The target is an N6-adenine methyltransferase from the Cyanobacteriota/Melainabacteria group, or possibly one domain of it.

Target sequence: MQELHENEQYFFSEHTLKQFFELLEPFLNPCILCAPTLAQTLQRSAGSQRAIRALDIDTRFEHSLPGFRLWNLYKPTRIDEQFDVIFCDPPFFNCSLSQLFSAIRLLSNFDYAQPIMICYLRRREQALLGTFAKFHLQPTGIFASYKTVQNSERNEIQLYSNLNSKQADSNNC

The site spans helices and loops. It includes the target's hydrophobic Phe101, Leu106 and Phe110, its small Ser98, Gly130 and Thr131, and its positively charged Arg105, Arg123, Arg124, Lys134 and Arg154.

The starting design is a 73-residue minibinder that meets the site with two helices: SRAEIIRILQARVSRRLAFLDAQIERLEERIRNGEDSGGEGFAGFSDAELFRFAISQRHIFLDIEEELYRLAQ

Modelled complex:
Amino acid sequence: MQELHENEQYFFSEHTLKQFFELLEPFLNPCILCAPTLAQTLQRSAGSQRAIRALDIDTRFEHSLPGFRLWNLYKPTRIDEQFDVIFCDPPFFNCSLSQLFSAIRLLSNFDYAQPIMICYLRRREQALLGTFAKFHLQPTGIFASYKTVQNSERNEIQLYSNLNSKQADSNNC
Amino acid sequence: SRAEIIRILQARVSRRLAFLDAQIERLEERIRNGEDSGGEGFAGFSDAELFRFAISQRHIFLDIEEELYRLAQ
């Protein structure tokens, strides 16, 4: 599957996919936002037992994901479901932090205790934590790598969560 | 109409949020580049203080956005 870089779509490396799969596998009803290859990985493990909720604008993934829903981060709509966790790998440059917060807030049904996990630029950490203060996000110390993006200190992508980072790592590793 | 007024307010809030998002990004860049005024900037506030103020102000508009969504139901 080709990456659509005009949409800021970059696929996780195999190492990152395995790491995030292990973090998310214990959740029965995760919502996977803007990370369709991770949703595919979870769906393969779930088989026919349940449909993994995957939210994306890239409809090329619809045929492989029974729980796929065409969903626009810039014009978010309410989903009448409860999720055990919302995982998001958003576009960083075309999507503002206000737009991201509004989208996640709506998916959580305005419940700021909703467990969430967000990949984001480490160099913007203070802005992210300030924006998501109501969710009580913290850095996890887990870093994402992507198939076609060179690792650099300036472009480090960290996972942030309101789940205890030590507890999340311990339970899933 | 009520619906029309809510839409007008939503558009104004969205515009204000976009302005504050851009302001936060500019302040982040200035702080990252070591251009902090050290209290010599606007009204005597440092860039770090202005950054925190912009974050707090944006939360007010994000709260208003939430209320407008509820009113539109």

All structures are computed, and every effect on binding described here is a prediction from an interface score, with no experiment behind it.

## Positions 17 and 66

Problem: What happens when the binder has histidine in place of Leu17 and tryptophan in place of Glu66?

Solution: The design is far inferior by the score, so the start is kept. His17, on the first helix, gains a hydrogen bond to target Ser98. On the second, Trp66 still touches target Phe110 but loses glutamate's salt bridge to Arg105 and hydrogen bond to Tyr112. Those losses are plausible causes, though neither mutation is tested alone.

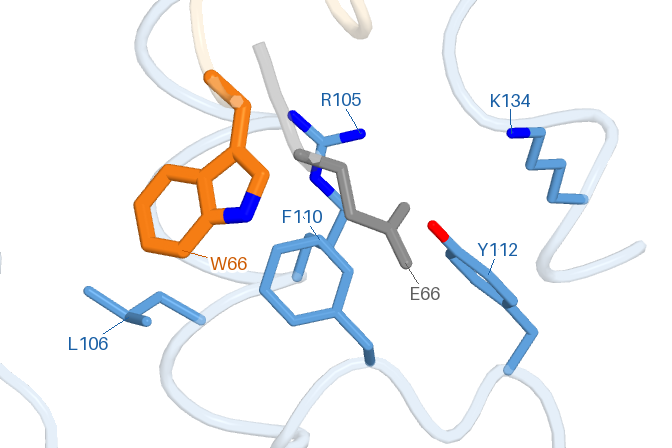
Tryptophan (orange) in place of Glu66 (gray), with target residues including Arg105, Phe110 and Tyr112 in blue. Only one of the repeated predictions is pictured each time, with dashes for its possible hydrogen bonds; the description keeps to bonds found in a majority of the models.

## Position 62

Problem: How does tryptophan in place of Leu62, on the second helix, fare?

Solution: It is superior by the score and becomes the best design so far. Leucine rests against target Ser98 and Phe101, while the larger ring also reaches Arg105 and Thr131. The binder's Arg58 gains a hydrogen bond to target Ser98 as well. The wider coverage probably helps, at least with these neighbors.

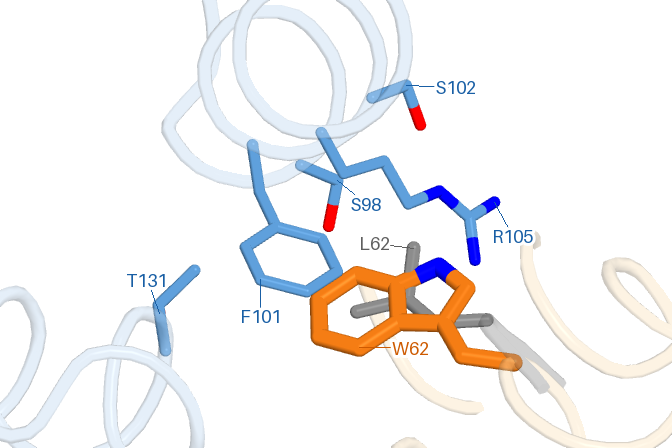
Tryptophan in place of Leu62, with target Ser98, Phe101, Arg105 and Thr131.

## Positions 28 and 58

Problem: What about glutamine in place of both Glu28 and Arg58, one on each helix?

Solution: By the score, the pair is far inferior and is dropped. Gln28 touches target Arg124 but, being neutral, cannot keep the salt bridge. Gln58 loses arginine's hydrogen bonds to target Ser98 and Thr131. This design alone cannot separate the two losses.

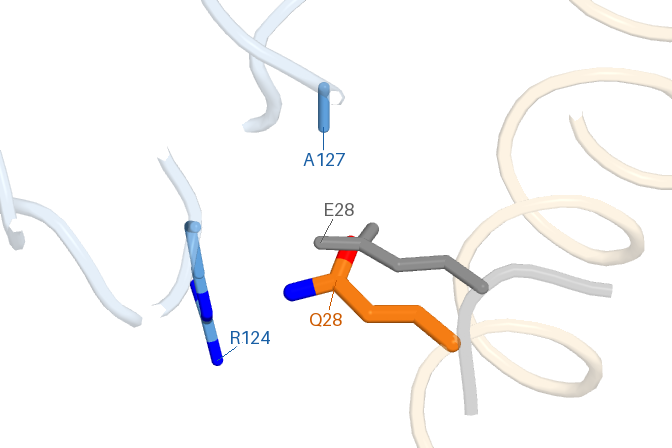
Glutamine in place of Glu28, with target Arg124 and Ala127.

## Position 58

Problem: What does tyrosine in place of Arg58 do?

Solution: The result is far inferior by the score, and arginine stays. Tyrosine hydrogen-bonds to target Ser98 but only lies against Thr131, which also loses contacts with the binder's His59 and Trp62. The rigid ring may disturb its neighbors.

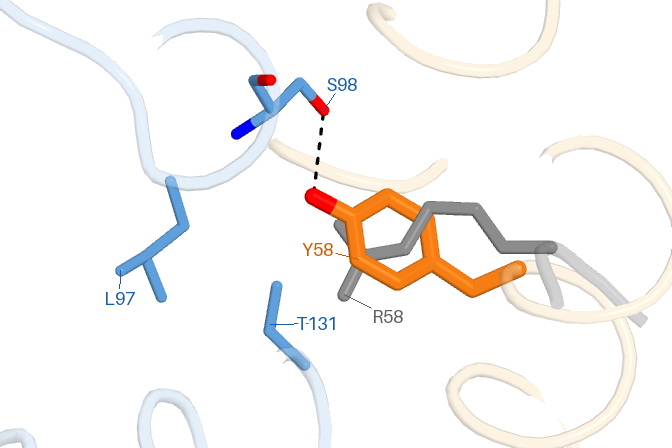
Tyrosine in place of Arg58, with target Leu97, Ser98 and Thr131.

## Position 14

Problem: How does alanine in place of Ser14, on the first helix, fare?

Solution: The score is about level, and the mutation is not kept. Neither side chain makes lasting contact with the target, which probably explains why.

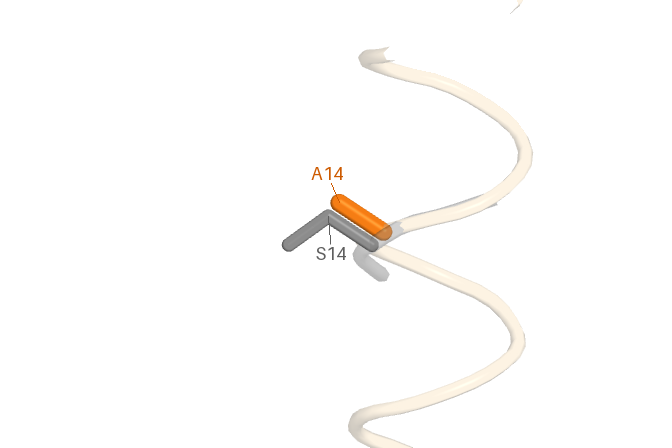
Alanine in place of Ser14, with no target residue close enough to draw.

## Position 59

Problem: What follows from asparagine in place of His59, on the second helix?

Solution: This design is far inferior by the score, so histidine remains. Histidine hydrogen-bonds to the target backbone at Gly130 and Thr131 and leans on Lys134. Asparagine only grazes this area, perhaps because it is too short to make those bonds.

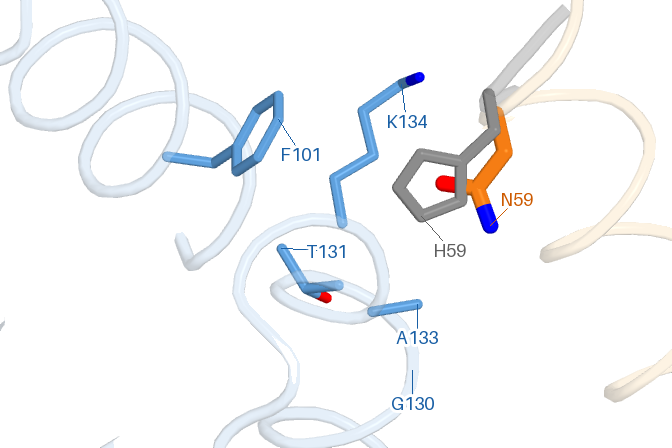
Asparagine in place of His59, with target Gly130, Thr131, Ala133 and Lys134.

## Position 58 again

Problem: What does glutamine in place of Arg58 do by itself?

Solution: It scores about the same as the best design so far and is not adopted. Hydrogen bonds to target Ser98 and Thr131 disappear, possibly offset by gains such as a bond from binder Asp21 to target Ser96. This suggests that the earlier double glutamine design suffers from losing Glu28, alone or in combination.

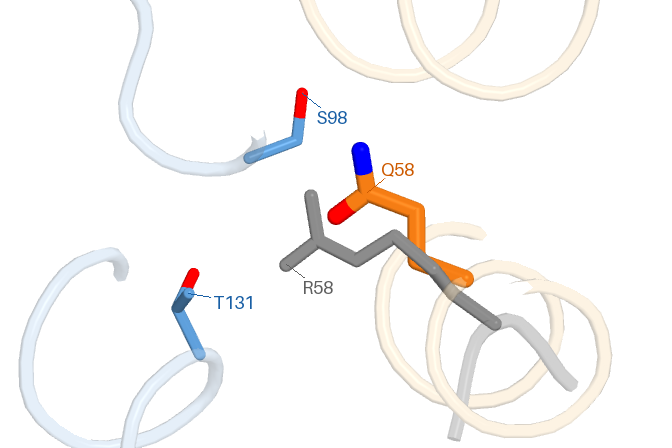
Glutamine in place of Arg58, with target Ser98 and Thr131.

## Position 40

Problem: What about asparagine in place of Glu40, in the binder's loop?

Solution: The score hardly moves, and glutamate stays. Neither residue steadily engages the target, so this charge seems unimportant to the interface.

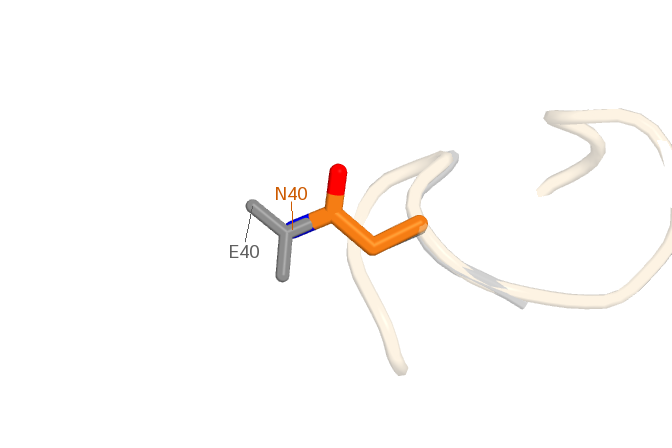
Asparagine in place of Glu40, with no target residue near enough to show.

## Positions 21 and 62

Problem: How do histidine in place of Asp21 and phenylalanine in place of Trp62 fare?

Solution: Together they are far inferior by the score and are discarded. Position 21, on the first helix, trades a hydrogen bond to target Ser98 for contact with Ser96. Phe62 keeps most of tryptophan's contacts but misses target Thr131. Either mutation could be responsible.

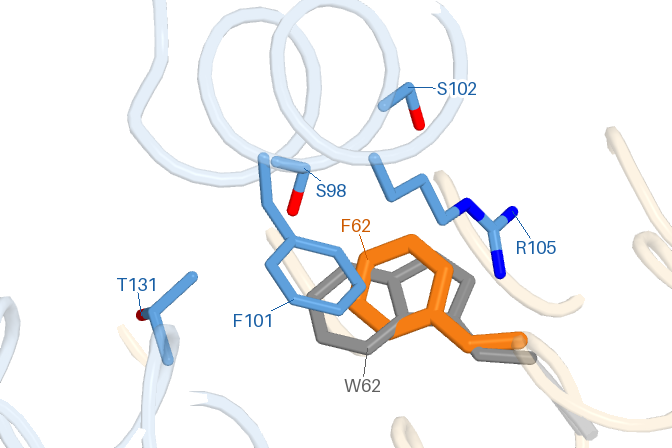
Phenylalanine in place of Trp62, with target Ser98, Phe101, Arg105 and Thr131.

## Positions 28 and 32

Problem: What happens with lysine in place of both Glu28 and Arg32, on the first helix?

Solution: The design is far inferior by the score and is set aside. Its placement on the target is too uncertain to read contacts from. Glu28 normally pairs with target Arg124, so repulsion from the reversed charge is a reasonable guess, though Lys32 may contribute.

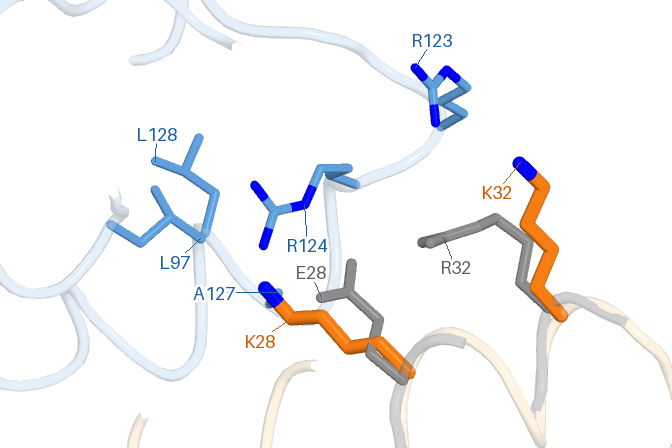
Lysine in place of Glu28 and Arg32, laid onto the earlier design's pose, with target Arg123, Arg124 and Ala127.

## Positions 51 and 58

Problem: What about tyrosine in place of Phe51 and glutamate in place of Arg58, on the second helix?

Solution: The score rates this far inferior, and neither is kept. Tyr51 touches target Gln126 and swaps packing against Ala127 for a hydrogen bond to its backbone. Glu58 bonds to target Ser98 but not Thr131. The binder's Ile55 and His59 also lose contacts at target Gly130 and Thr131, so a looser fit there may be the cost.

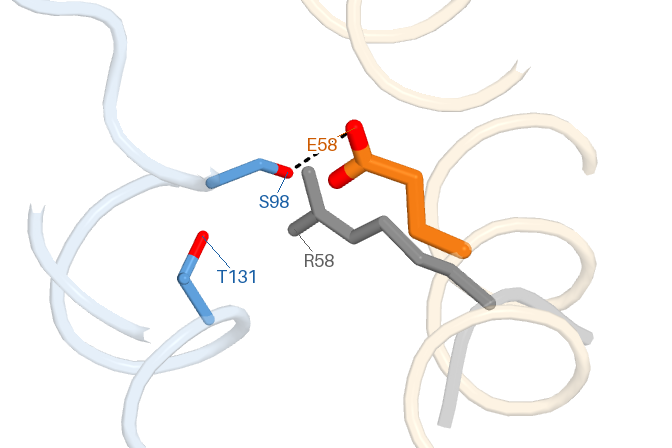
Glutamate in place of Arg58, with target Ser98 and Thr131.

## Position 55

Problem: What does alanine in place of Ile55, on the second helix, do?

Solution: It is far inferior by the score, so isoleucine stays. Isoleucine covers target Gly130, whereas alanine makes no lasting contact. Glycine has no side chain, so the binder probably has to supply the bulk that closes the gap.

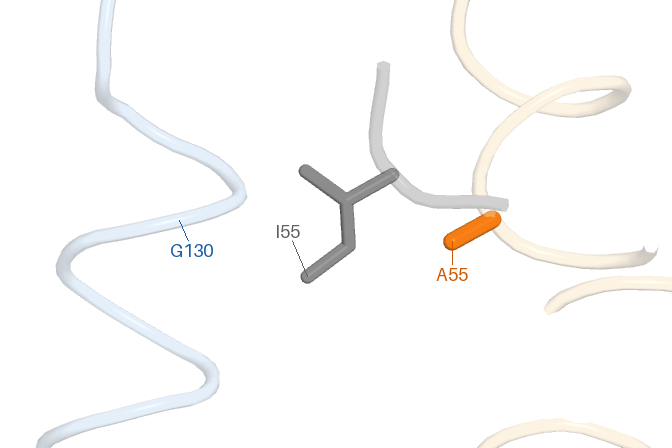
Alanine in place of Ile55, with target Gly130.

## Positions 32 and 65

Problem: How does lysine in place of both Arg32 and Glu65 fare?

Solution: The pair proves far inferior by the score and is dropped. No reliable arrangement of the complex emerges. Glu65, on the second helix, normally forms a salt bridge with target Arg105, which lysine might repel. Lys32 appears in both double lysine designs, however, and cannot be ruled out.

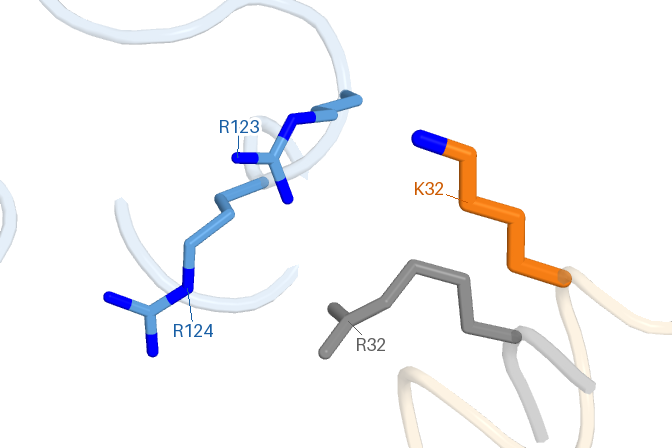
Lysine in place of Arg32, with target Arg123 and Arg124.

## Position 70

Problem: What follows from glutamate in place of Arg70, late in the second helix?

Solution: By the score it is far inferior, and arginine remains. Both residues merely brush target Phe110, so the contacts do not explain this result.

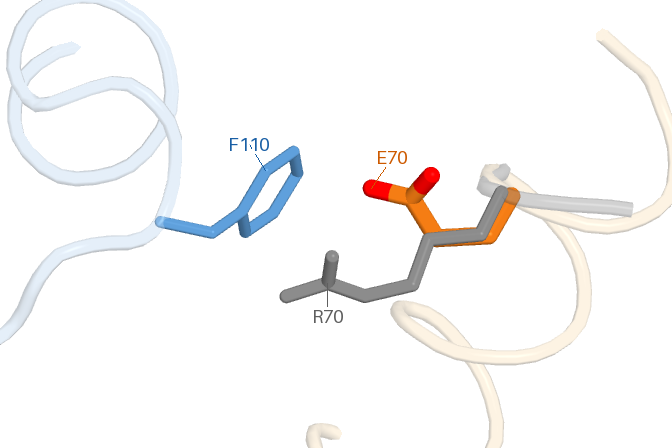
Glutamate in place of Arg70, with target Phe110.

## Positions 58 and 62

Problem: What happens with glutamine in place of Arg58 and leucine in place of Trp62?

Solution: This design is superior by the score and becomes the best design so far. Gln58 hydrogen-bonds to and nestles against target Thr131, which it only grazes when tryptophan is present. Leu62 gives up Thr131 but keeps target Ser98 and Phe101, while binder Leu17 and Asp21 gain contacts with target Ser98 and Ser96, respectively. Positions 58 and 62 lie a helical turn apart, so the smaller leucine may give glutamine room to settle.

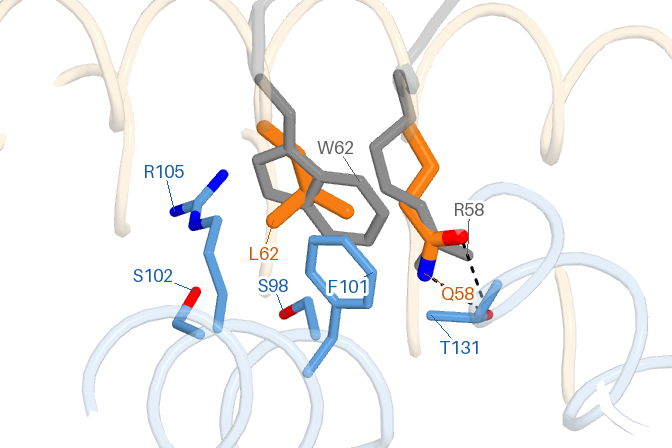
Leucine in place of Trp62 and glutamine in place of Arg58, with target Ser98, Phe101 and Thr131.

## Positions 15 and 60

Problem: What about glutamate in place of Arg15 and arginine in place of Ile60, one on each helix?

Solution: The score is essentially unchanged, and neither is adopted. These positions have no stable target contact before or after, which may be why the altered charges are tolerated.

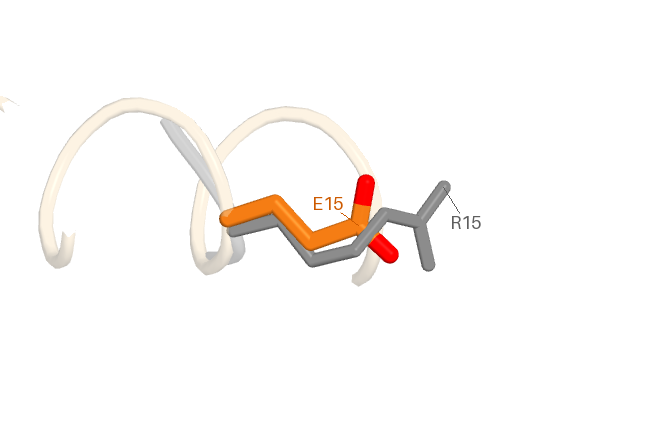
Glutamate in place of Arg15, with no target residue close enough to draw.

## Positions 14 and 32

Problem: How do alanine in place of Ser14 and asparagine in place of Arg32 fare?

Solution: The design roughly ties by the score and is not kept. Ala14 stays off the target. Asn32 preserves the hydrogen bond to target Arg123's backbone and removes a positive charge near Arg123 and Arg154. It also loses packing against Arg123, so the effects may cancel.

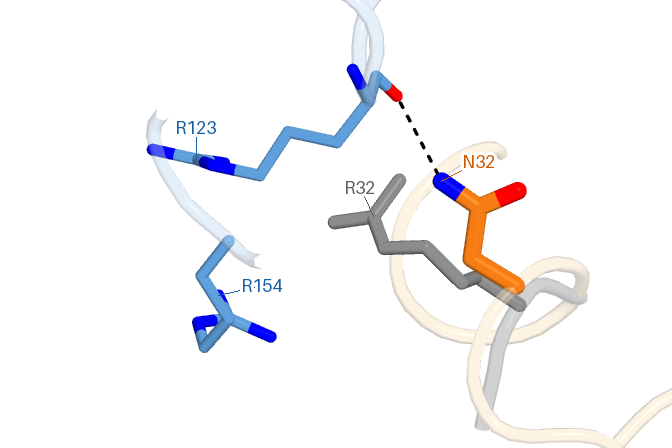
Asparagine in place of Arg32, with target Arg123 and Arg154.

## What the predictions favor

The best design overall: SRAEIIRILQARVSRRLAFLDAQIERLEERIRNGEDSGGEGFAGFSDAELFRFAISQQHIFLDIEEELYRLAQ

It is far superior to the start by the score, yet differs only by glutamine in place of Arg58. The same mutation makes little difference beside Trp62, so its value depends on its neighbor.

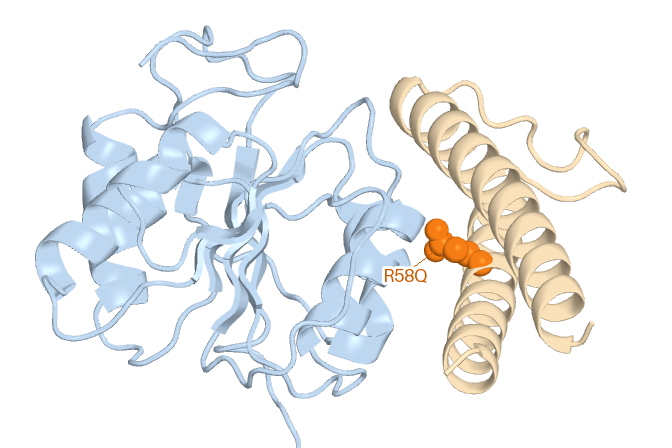
The whole final complex, with the target pale blue, the binder pale orange and glutamine in place of Arg58 as orange spheres.

On the binder's second helix, the predictions favor a bulky Ile55 over target Gly130, His59 bonding to the target backbone there, and polar Gln58 on target Thr131, paired with a medium-sized hydrophobic Leu62 against target Phe101. The binder's aromatic Phe51 and Tyr69 flank this core in the model.

Acidic side chains appear to suit the target's positive charges: binder Glu28 pairs with target Arg124, and binder Glu65 and Glu66 with target Arg105, though the evidence comes from double mutations. The predictions argue against removing those acids, shrinking positions 55 or 59, and placing tyrosine at 58 or glutamate at 70.